# Antibody Fv designs against an F5/8 type C domain-containing protein

Target, from Dyadobacter: MKKNIFQLMMALVVTASFTGCSDDRIDYPLAAKADRSGWAITAVSSEQGDGSENTGLASAVLDGDVNTIWHTQYDPDHPGFPHWFVVDMKKPNKMISVDLTARQNNKNGFTKFKLEGSANGETWTNLGEFKFVPATITPQSFPVSSATGYQYLKFTALEGLSVHTFLAEMEVFVNE

Starting Fv, numbered sequentially along each chain: VH: EVKLLESGPGLVQPSQTLSLTCTVSGFSLTNFGVSWVRQPPGKGLEWIAAISLNGKTEYNSALKSRLSINRDTSKSQVFLKMNSLQTEDTAIYFCTRADPTDGLDYWGPGTMVTVSS VL: DIQMTQSPPSLSASLGDKVTITCQASQDVKYLVAWYQQKPGKAPRQLIRYAKYLDLGTPSRFSGSGSGRDFSFSISNVASEDIASYYCLQNRKTSTFGAGTKLEIK

Backbone model:
Amino acid sequence: MKKNIFQLMMALVVTASFTGCSDDRIDYPLAAKADRSGWAITAVSSEQGDGSENTGLASAVLDGDVNTIWHTQYDPDHPGFPHWFVVDMKKPNKMISVDLTARQNNKNGFTKFKLEGSANGETWTNLGEFKFVPATITPQSFPVSSATGYQYLKFTALEGLSVHTFLAEMEVFVNE
Amino acid sequence: EVKLLESGPGLVQPSQTLSLTCTVSGFSLTNFGVSWVRQPPGKGLEWIAAISLNGKTEYNSALKSRLSINRDTSKSQVFLKMNSLQTEDTAIYFCTRADPTDGLDYWGPGTMVTVSS
Amino acid sequence: DIQMTQSPPSLSASLGDKVTITCQASQDVKYLVAWYQQKPGKAPRQLIRYAKYLDLGTPSRFSGSGSGRDFSFSISNVASEDIASYYCLQNRKTSTFGAGTKLEIK
């Protein structure tokens, strides 16, 4: 085994030669975008699943298309807040941040939400409560840093500008 | 900013075909539908046709046999045709953005169509 | 098509009055009703969506209520700028406007 590899790694860290914090050159603490293929929505408060308006199922927040949305039910029933869904990420993840992208060109979405993590889908740990700007069409980032790996992520919209709500995309950034 | 703008011929003769164009900006036709609404002088609003974000069409049942609505999503345009015009079709024609829960939330200024010999 | 029966066809009010306009649907439209204001020579403006939610910029003196087949729209503290025609719209199955209500200040 060539210990030269480890020495080169340490030397490469110092090439960005700032303040002598020499151990950050090799391993930039970059959040990796989690691969969402294979993820599933395992539970949802409600969804409008008729598909006729390119709206509906909570799985739309995972499909990579901001033009599809989870829309809570409005016909035949119209449940109010809180609105929620649960994602099974299929393995434990140590999350750094979550990006949420609002429904495009619609200002009437949720304004406050929370995130919760679970190892088993039954016992939930609060990861934070946040304000959301429904009129902003670019991704909004929220820190959820967790030393514990969680397999399940629950999104809960707490308040908003209608009885119903919607979301276009959810992305998760993790420690590799 | 969401905007809609109607364009059309202004004056047409009875029995001819009306062709109107709605040009939209600030949103995609794949994300929102568009409806056409008309208003005869001194009268109320009448919804006449819509095309959904999925391209599905709906028509006022009384006018359906004379109407056709189509779109070109790459040009951000929606087209309305009405055959067999009569003087009773004289109206201001509006296009408006349509949403399943939020209704008709943005409107064009309308274009006047006069059907007269 | 679903009929929307709007009453009254006209109203005359004094400044500061409360006025109420009603719409009745011929079939159940859930909460899928909106209310529009139209001033002479202008395009309609949506004031209320989903039966009761104010659109952005709608003054709080406007309100809506109802579900199913029976809907109400009210203006409290009527002001001179409220002179307009008002329309309900159902959008559950196709779309249908009520006949309208003309509001005048006496």

All structures and outcomes here are model predictions, not measurements.

## Heavy N54A + heavy P100F + heavy Y106V

These substitutions together leave predicted affinity far lower than at the start. Heavy P100 originally rests against target E53 and Y74, while heavy N54 and Y106 only graze the surface. The variant cannot be placed reliably. Replacing a rigid proline with bulky phenylalanine may disturb CDR-H3, but that effect is not isolated. The starting sequence remains the working design.

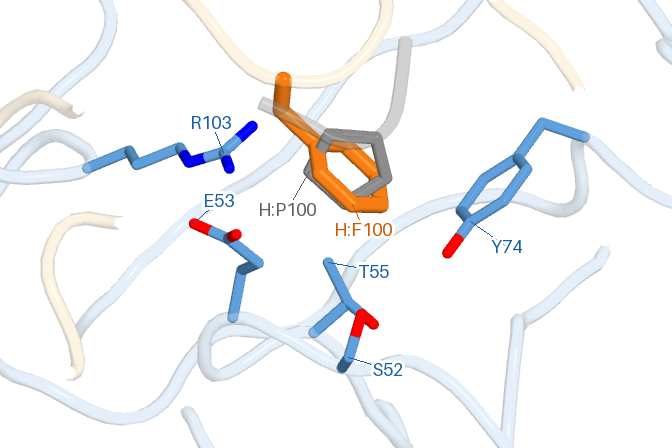
Heavy P100F near target E53, Y74 and R103, with the old side chain gray, the new one orange and target residues blue. In every panel, a dashed line is a polar contact in that particular model; the text goes by what most predictions agree on, which may be fewer bonds.

## Heavy L53H

Heavy L53H is predicted to leave binding about the same. In CDR-H2, histidine keeps leucine's contact with target N54, hydrogen-bonds to that residue's backbone and reaches target E53. The added contacts bring no clear benefit, so leucine stays.

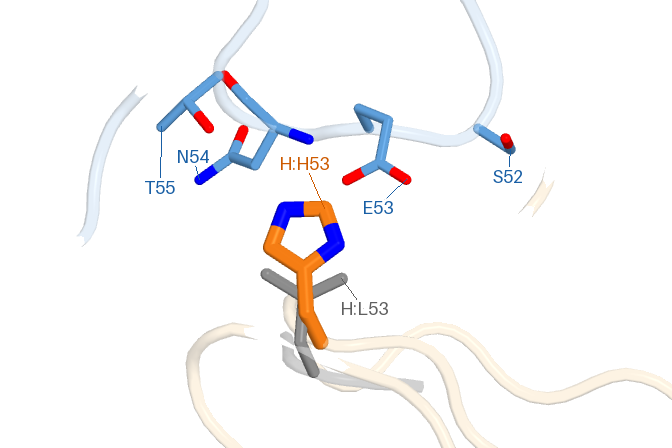
Heavy L53H beside target S52, E53 and N54.

## Heavy L53S + heavy D102F + light Y31R

Computed binding after these substitutions is much weaker, and no dependable pose emerges. In the working design, heavy L53 meets target N54, heavy D102 hydrogen-bonds to target N106 and N108, and light Y31 bonds to target H78. Phenylalanine cannot reproduce aspartate's hydrogen bonds, which is one plausible cause among several.

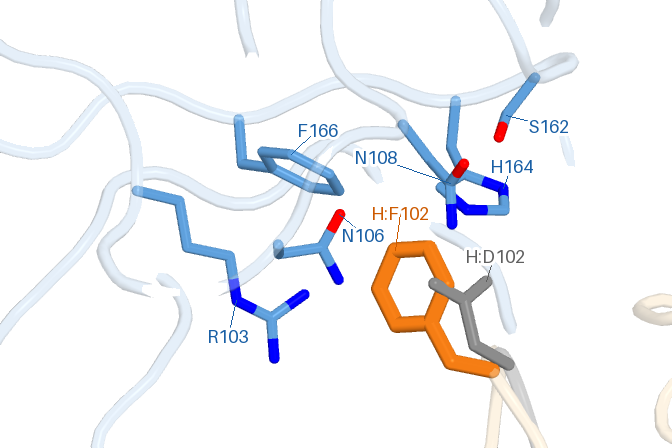
Heavy D102F laid onto the earlier design's pose, near target N106, N108 and H164.

## Heavy L53A

With heavy L53A, the Fv is predicted to bind far more strongly. Alanine gives up leucine's contact with target N54 and only brushes target S52. Elsewhere, heavy F32 gains packing against target N106, and light R92 against target D75. Removing bulk may let the Fv seat more closely. This becomes the working design.

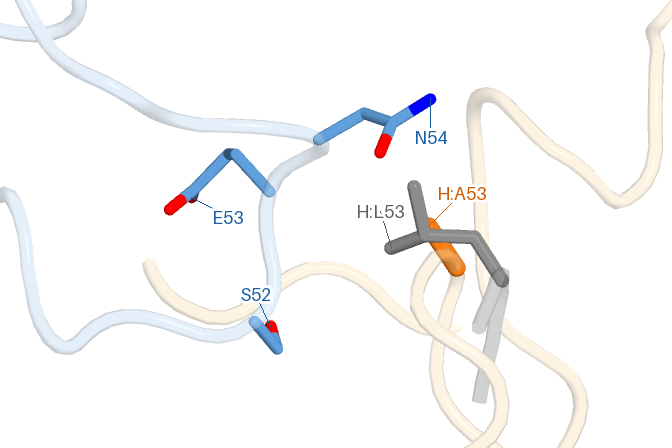
Heavy L53A beside target S52, E53 and N54.

## Heavy D102N + light K30D + light R49K

This combination seems strongly unfavorable to modelled binding. Heavy N102 retains the hydrogen bonds to target N106 and N108, but light D30 loses lysine's contact with target P76, and light K49 lacks arginine's bond to target S162. Heavy N31 also leaves target N67, and light Y53 loses its bond to the target V163 backbone. No single substitution can be blamed.

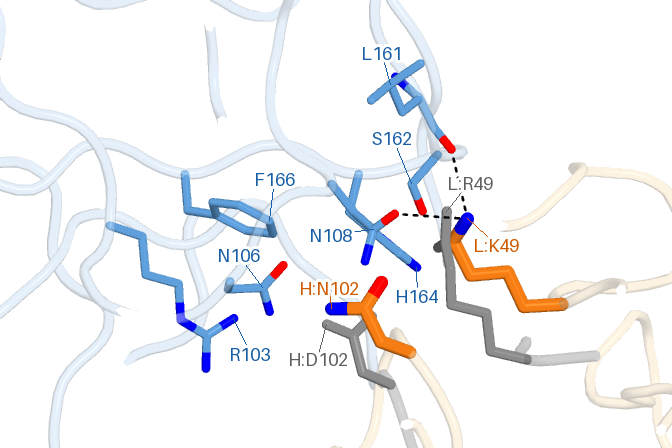
Light R49K + heavy D102N near target N106, N108 and S162.

## Light Y50K

Carrying light Y50K, the Fv is expected to be a much weaker binder. The CDR-L2 tyrosine lies against target Y74, V163 and H164, whereas the lysine variant has no convincing placement. A flexible, charged chain is probably a poor replacement for a ring on this largely aromatic patch.

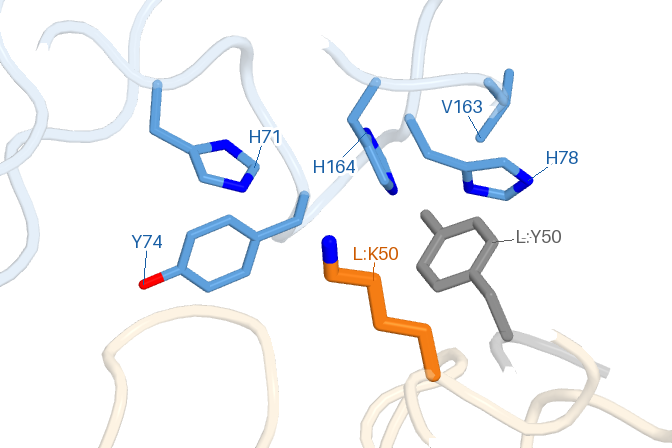
Light Y50K among target Y74, V163 and H164.

## Heavy N54D

Heavy N54D leaves predicted affinity lower. In the working design, this CDR-H2 asparagine nestles against target S52, and their backbones share a hydrogen bond. Aspartate merely skims target G51 and S52. Its charge may be unwelcome beside a target loop containing D50 and E53.

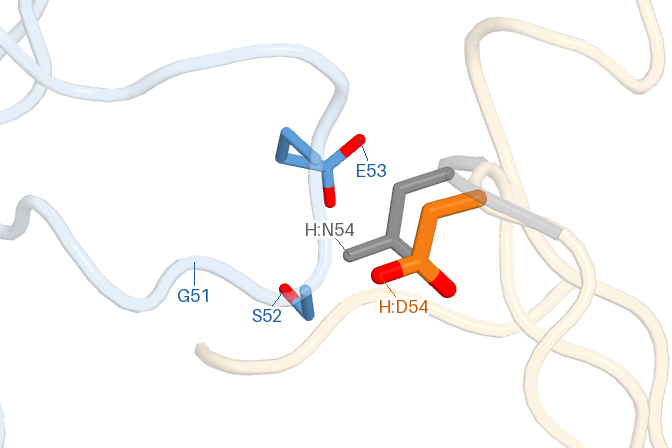
Heavy N54D beside target G51, S52 and E53.

## Light R49H

Against the working design, light R49H is predicted to make a far poorer binder. The framework arginine hydrogen-bonds to target N108, S162 and the L161 backbone. Histidine still touches N108 but keeps only the S162 bond, presumably for lack of reach. Light Y53 also loses its bond to target V163, and new heavy D102 contacts with target N108 and H164 do not compensate.

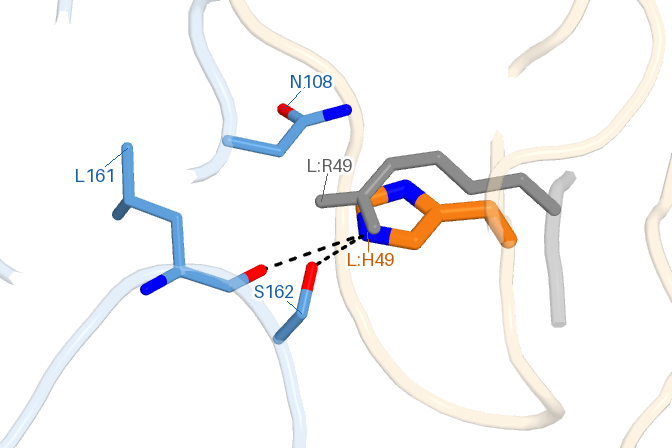
Light R49H near target N108, L161 and S162.

## Heavy N54I + light K30T + light R49T

Modelled binding after this set is weaker. Heavy I54 trades the backbone bond with target S52 for contact with target N54, light T30 loosens from target P76, and light T49 makes no lasting contact. Heavy T101 gains a hydrogen bond to target H71, apparently too little to offset the losses.

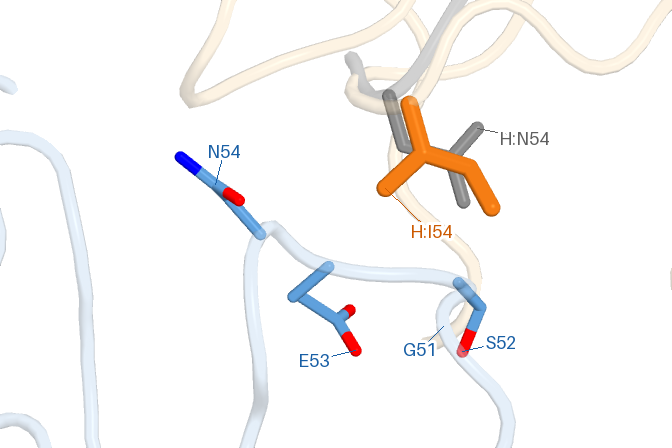
Heavy N54I alongside target G51 through N54.

## Heavy D99N

The heavy D99N design is computed to bind far more weakly. The CDR-H3 aspartate forms a salt bridge with target R103, despite lying near the like-charged target E53. With asparagine, the pose becomes uncertain. Since the side chains are similar in shape, the charge is probably what matters.

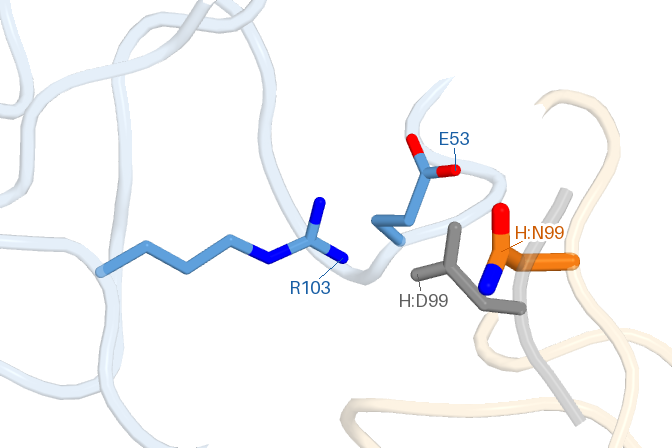
Heavy D99N with target E53 and R103.

## Heavy N31Y

Placed in the working design, heavy N31Y is highly unfavorable to predicted binding. Tyrosine still touches target N67 but lacks asparagine's hydrogen bond to it, and neighboring heavy F32 loses contact with target R103. This CDR-H1 site appears to suit a compact polar group.

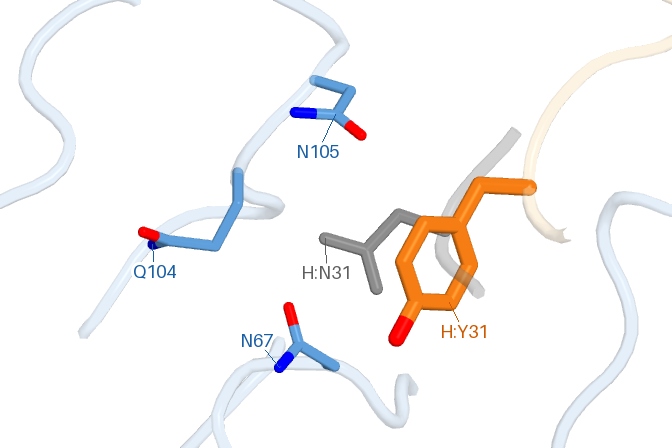
Heavy N31Y near target N67, Q104 and N105.

## Heavy N31L + heavy N54L + light Y53G

Carrying these substitutions, the Fv is expected to bind much less well. The heavy leucines preserve contact with target N67 and S52, respectively, but not the hydrogen bonds. Light G53 gives up tyrosine's packing along target L161 to V163 and its bond to the V163 backbone. Any of these losses could contribute.

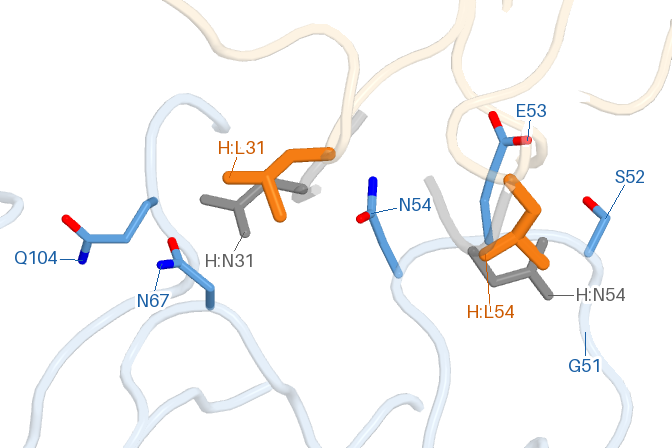
Heavy N31L + heavy N54L near target S52, E53 and N67.

## Heavy G26L + light R49L + light L56D

Together these substitutions leave computed affinity lower. Heavy L26 preserves the backbone hydrogen bond to target N105, and light D56 makes firmer contact with target K107. Light L49, however, scarcely reaches target N108 and supplies none of arginine's hydrogen bonds, making it a likely, though unisolated, cause.

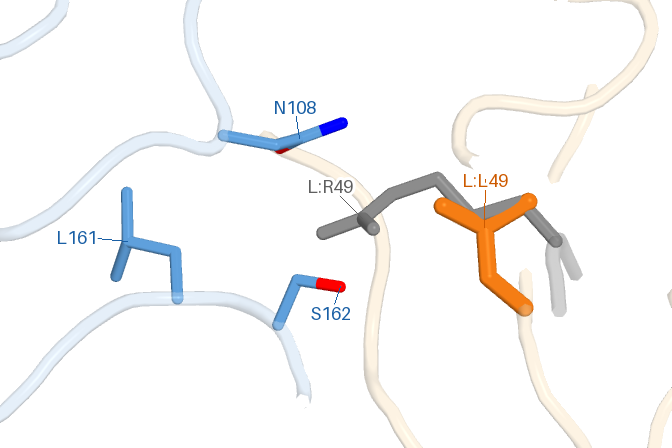
Light R49L near target N108, L161 and S162.

## Light Y31K

Light Y31K is predicted to make a better binder. In CDR-L1, lysine rests against target H78 as tyrosine does, so local contacts do not explain the gain. It may arise at heavy N31, which exchanges its hydrogen bond to target N67 for bonds to target R103 and the Q104 backbone. Light Y31K joins heavy L53A in the working design.

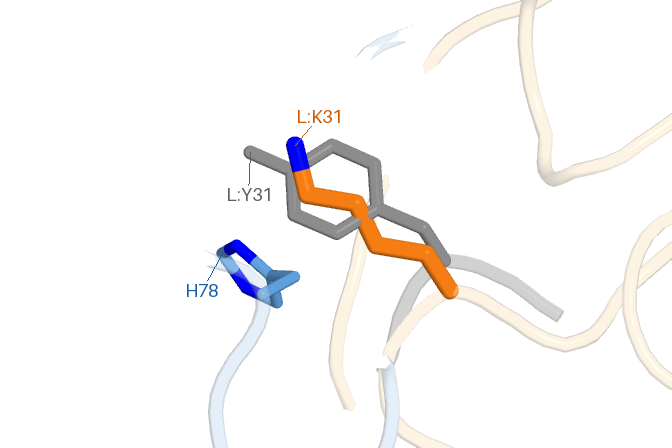
Light Y31K beside target H78.

## Heavy N31V

Predicted binding after heavy N31V is much weaker. Valine loses asparagine's contacts with target N67, R103 and Q104, and only grazes target E53. Adjacent heavy T30 also loses its backbone bond to target N54. A branched, nonpolar side chain seems unable to anchor this stretch of the loop.

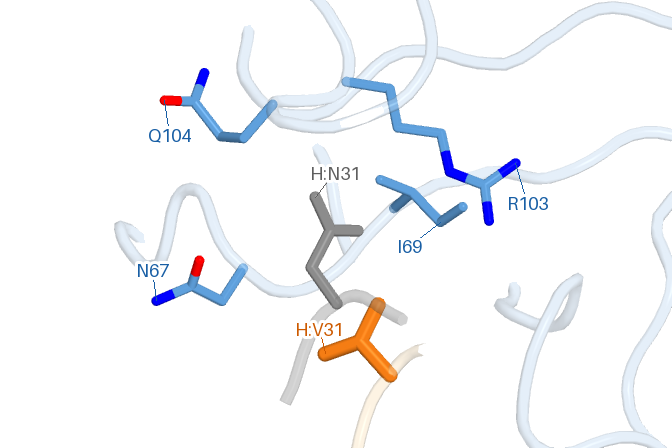
Heavy N31V near target N67, R103 and Q104.

## Heavy T30R + light K30S + light K93S

This design is modelled to bind more strongly than the working design. Heavy R30 keeps the backbone bond to target N54, adds a salt bridge with target D65 and leans on target N67. Light S30 relaxes the contact with target P76, while light position 93 has no steady contact before or after. The salt bridge is a plausible explanation, though it is not tested alone. All three substitutions are kept.

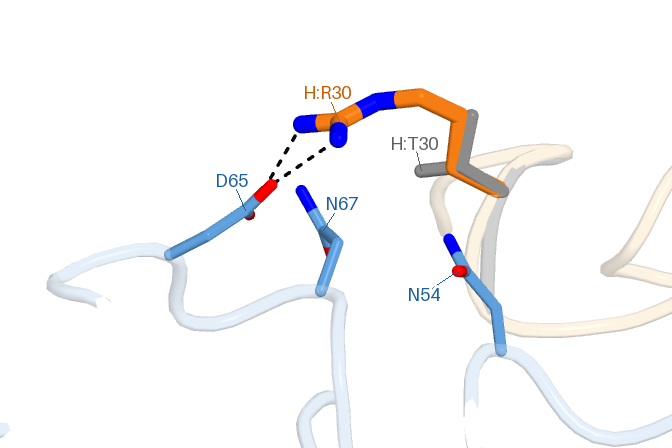
Heavy T30R with target N54, D65 and N67.

## Heavy T30R + heavy L53A + light K30S + light Y31K + light K93S

The best design overall combines these substitutions. It has a confidently modelled interface and is predicted to bind far more strongly than the starting Fv.

Final sequence: VH: EVKLLESGPGLVQPSQTLSLTCTVSGFSLRNFGVSWVRQPPGKGLEWIAAISANGKTEYNSALKSRLSINRDTSKSQVFLKMNSLQTEDTAIYFCTRADPTDGLDYWGPGTMVTVSS VL: DIQMTQSPPSLSASLGDKVTITCQASQDVSKLVAWYQQKPGKAPRQLIRYAKYLDLGTPSRFSGSGSGRDFSFSISNVASEDIASYYCLQNRSTSTFGAGTKLEIK

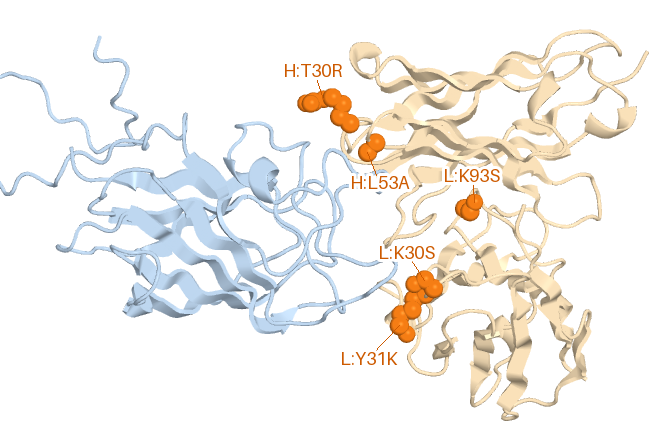
The final complex, with the target pale blue, the binder pale orange and side chains differing from the start as orange spheres.

## What the target wants

The predictions favor a largely polar interface with the target's loops. Single substitutions support an acid at heavy 99 for target R103, asparagine at heavy 31 for target N67, R103 and Q104, and arginine at light 49 for target N108, L161 and S162. They also favor aromatic light Y50 against target Y74, V163 and H164, and neutral heavy N54 beside target S52. Hydrogen-bonding heavy D102 and light Y53 look worth keeping, although they change only in combinations.

Predicted gains come with a small alanine at heavy 53, lysine at light 31 and, less certainly, arginine at heavy 30 facing target D65. The predictions argue against hydrophobic or bulky residues at heavy 31, an acid at heavy 54, neutralizing heavy 99, shortening light 49 and replacing the light 50 ring with lysine.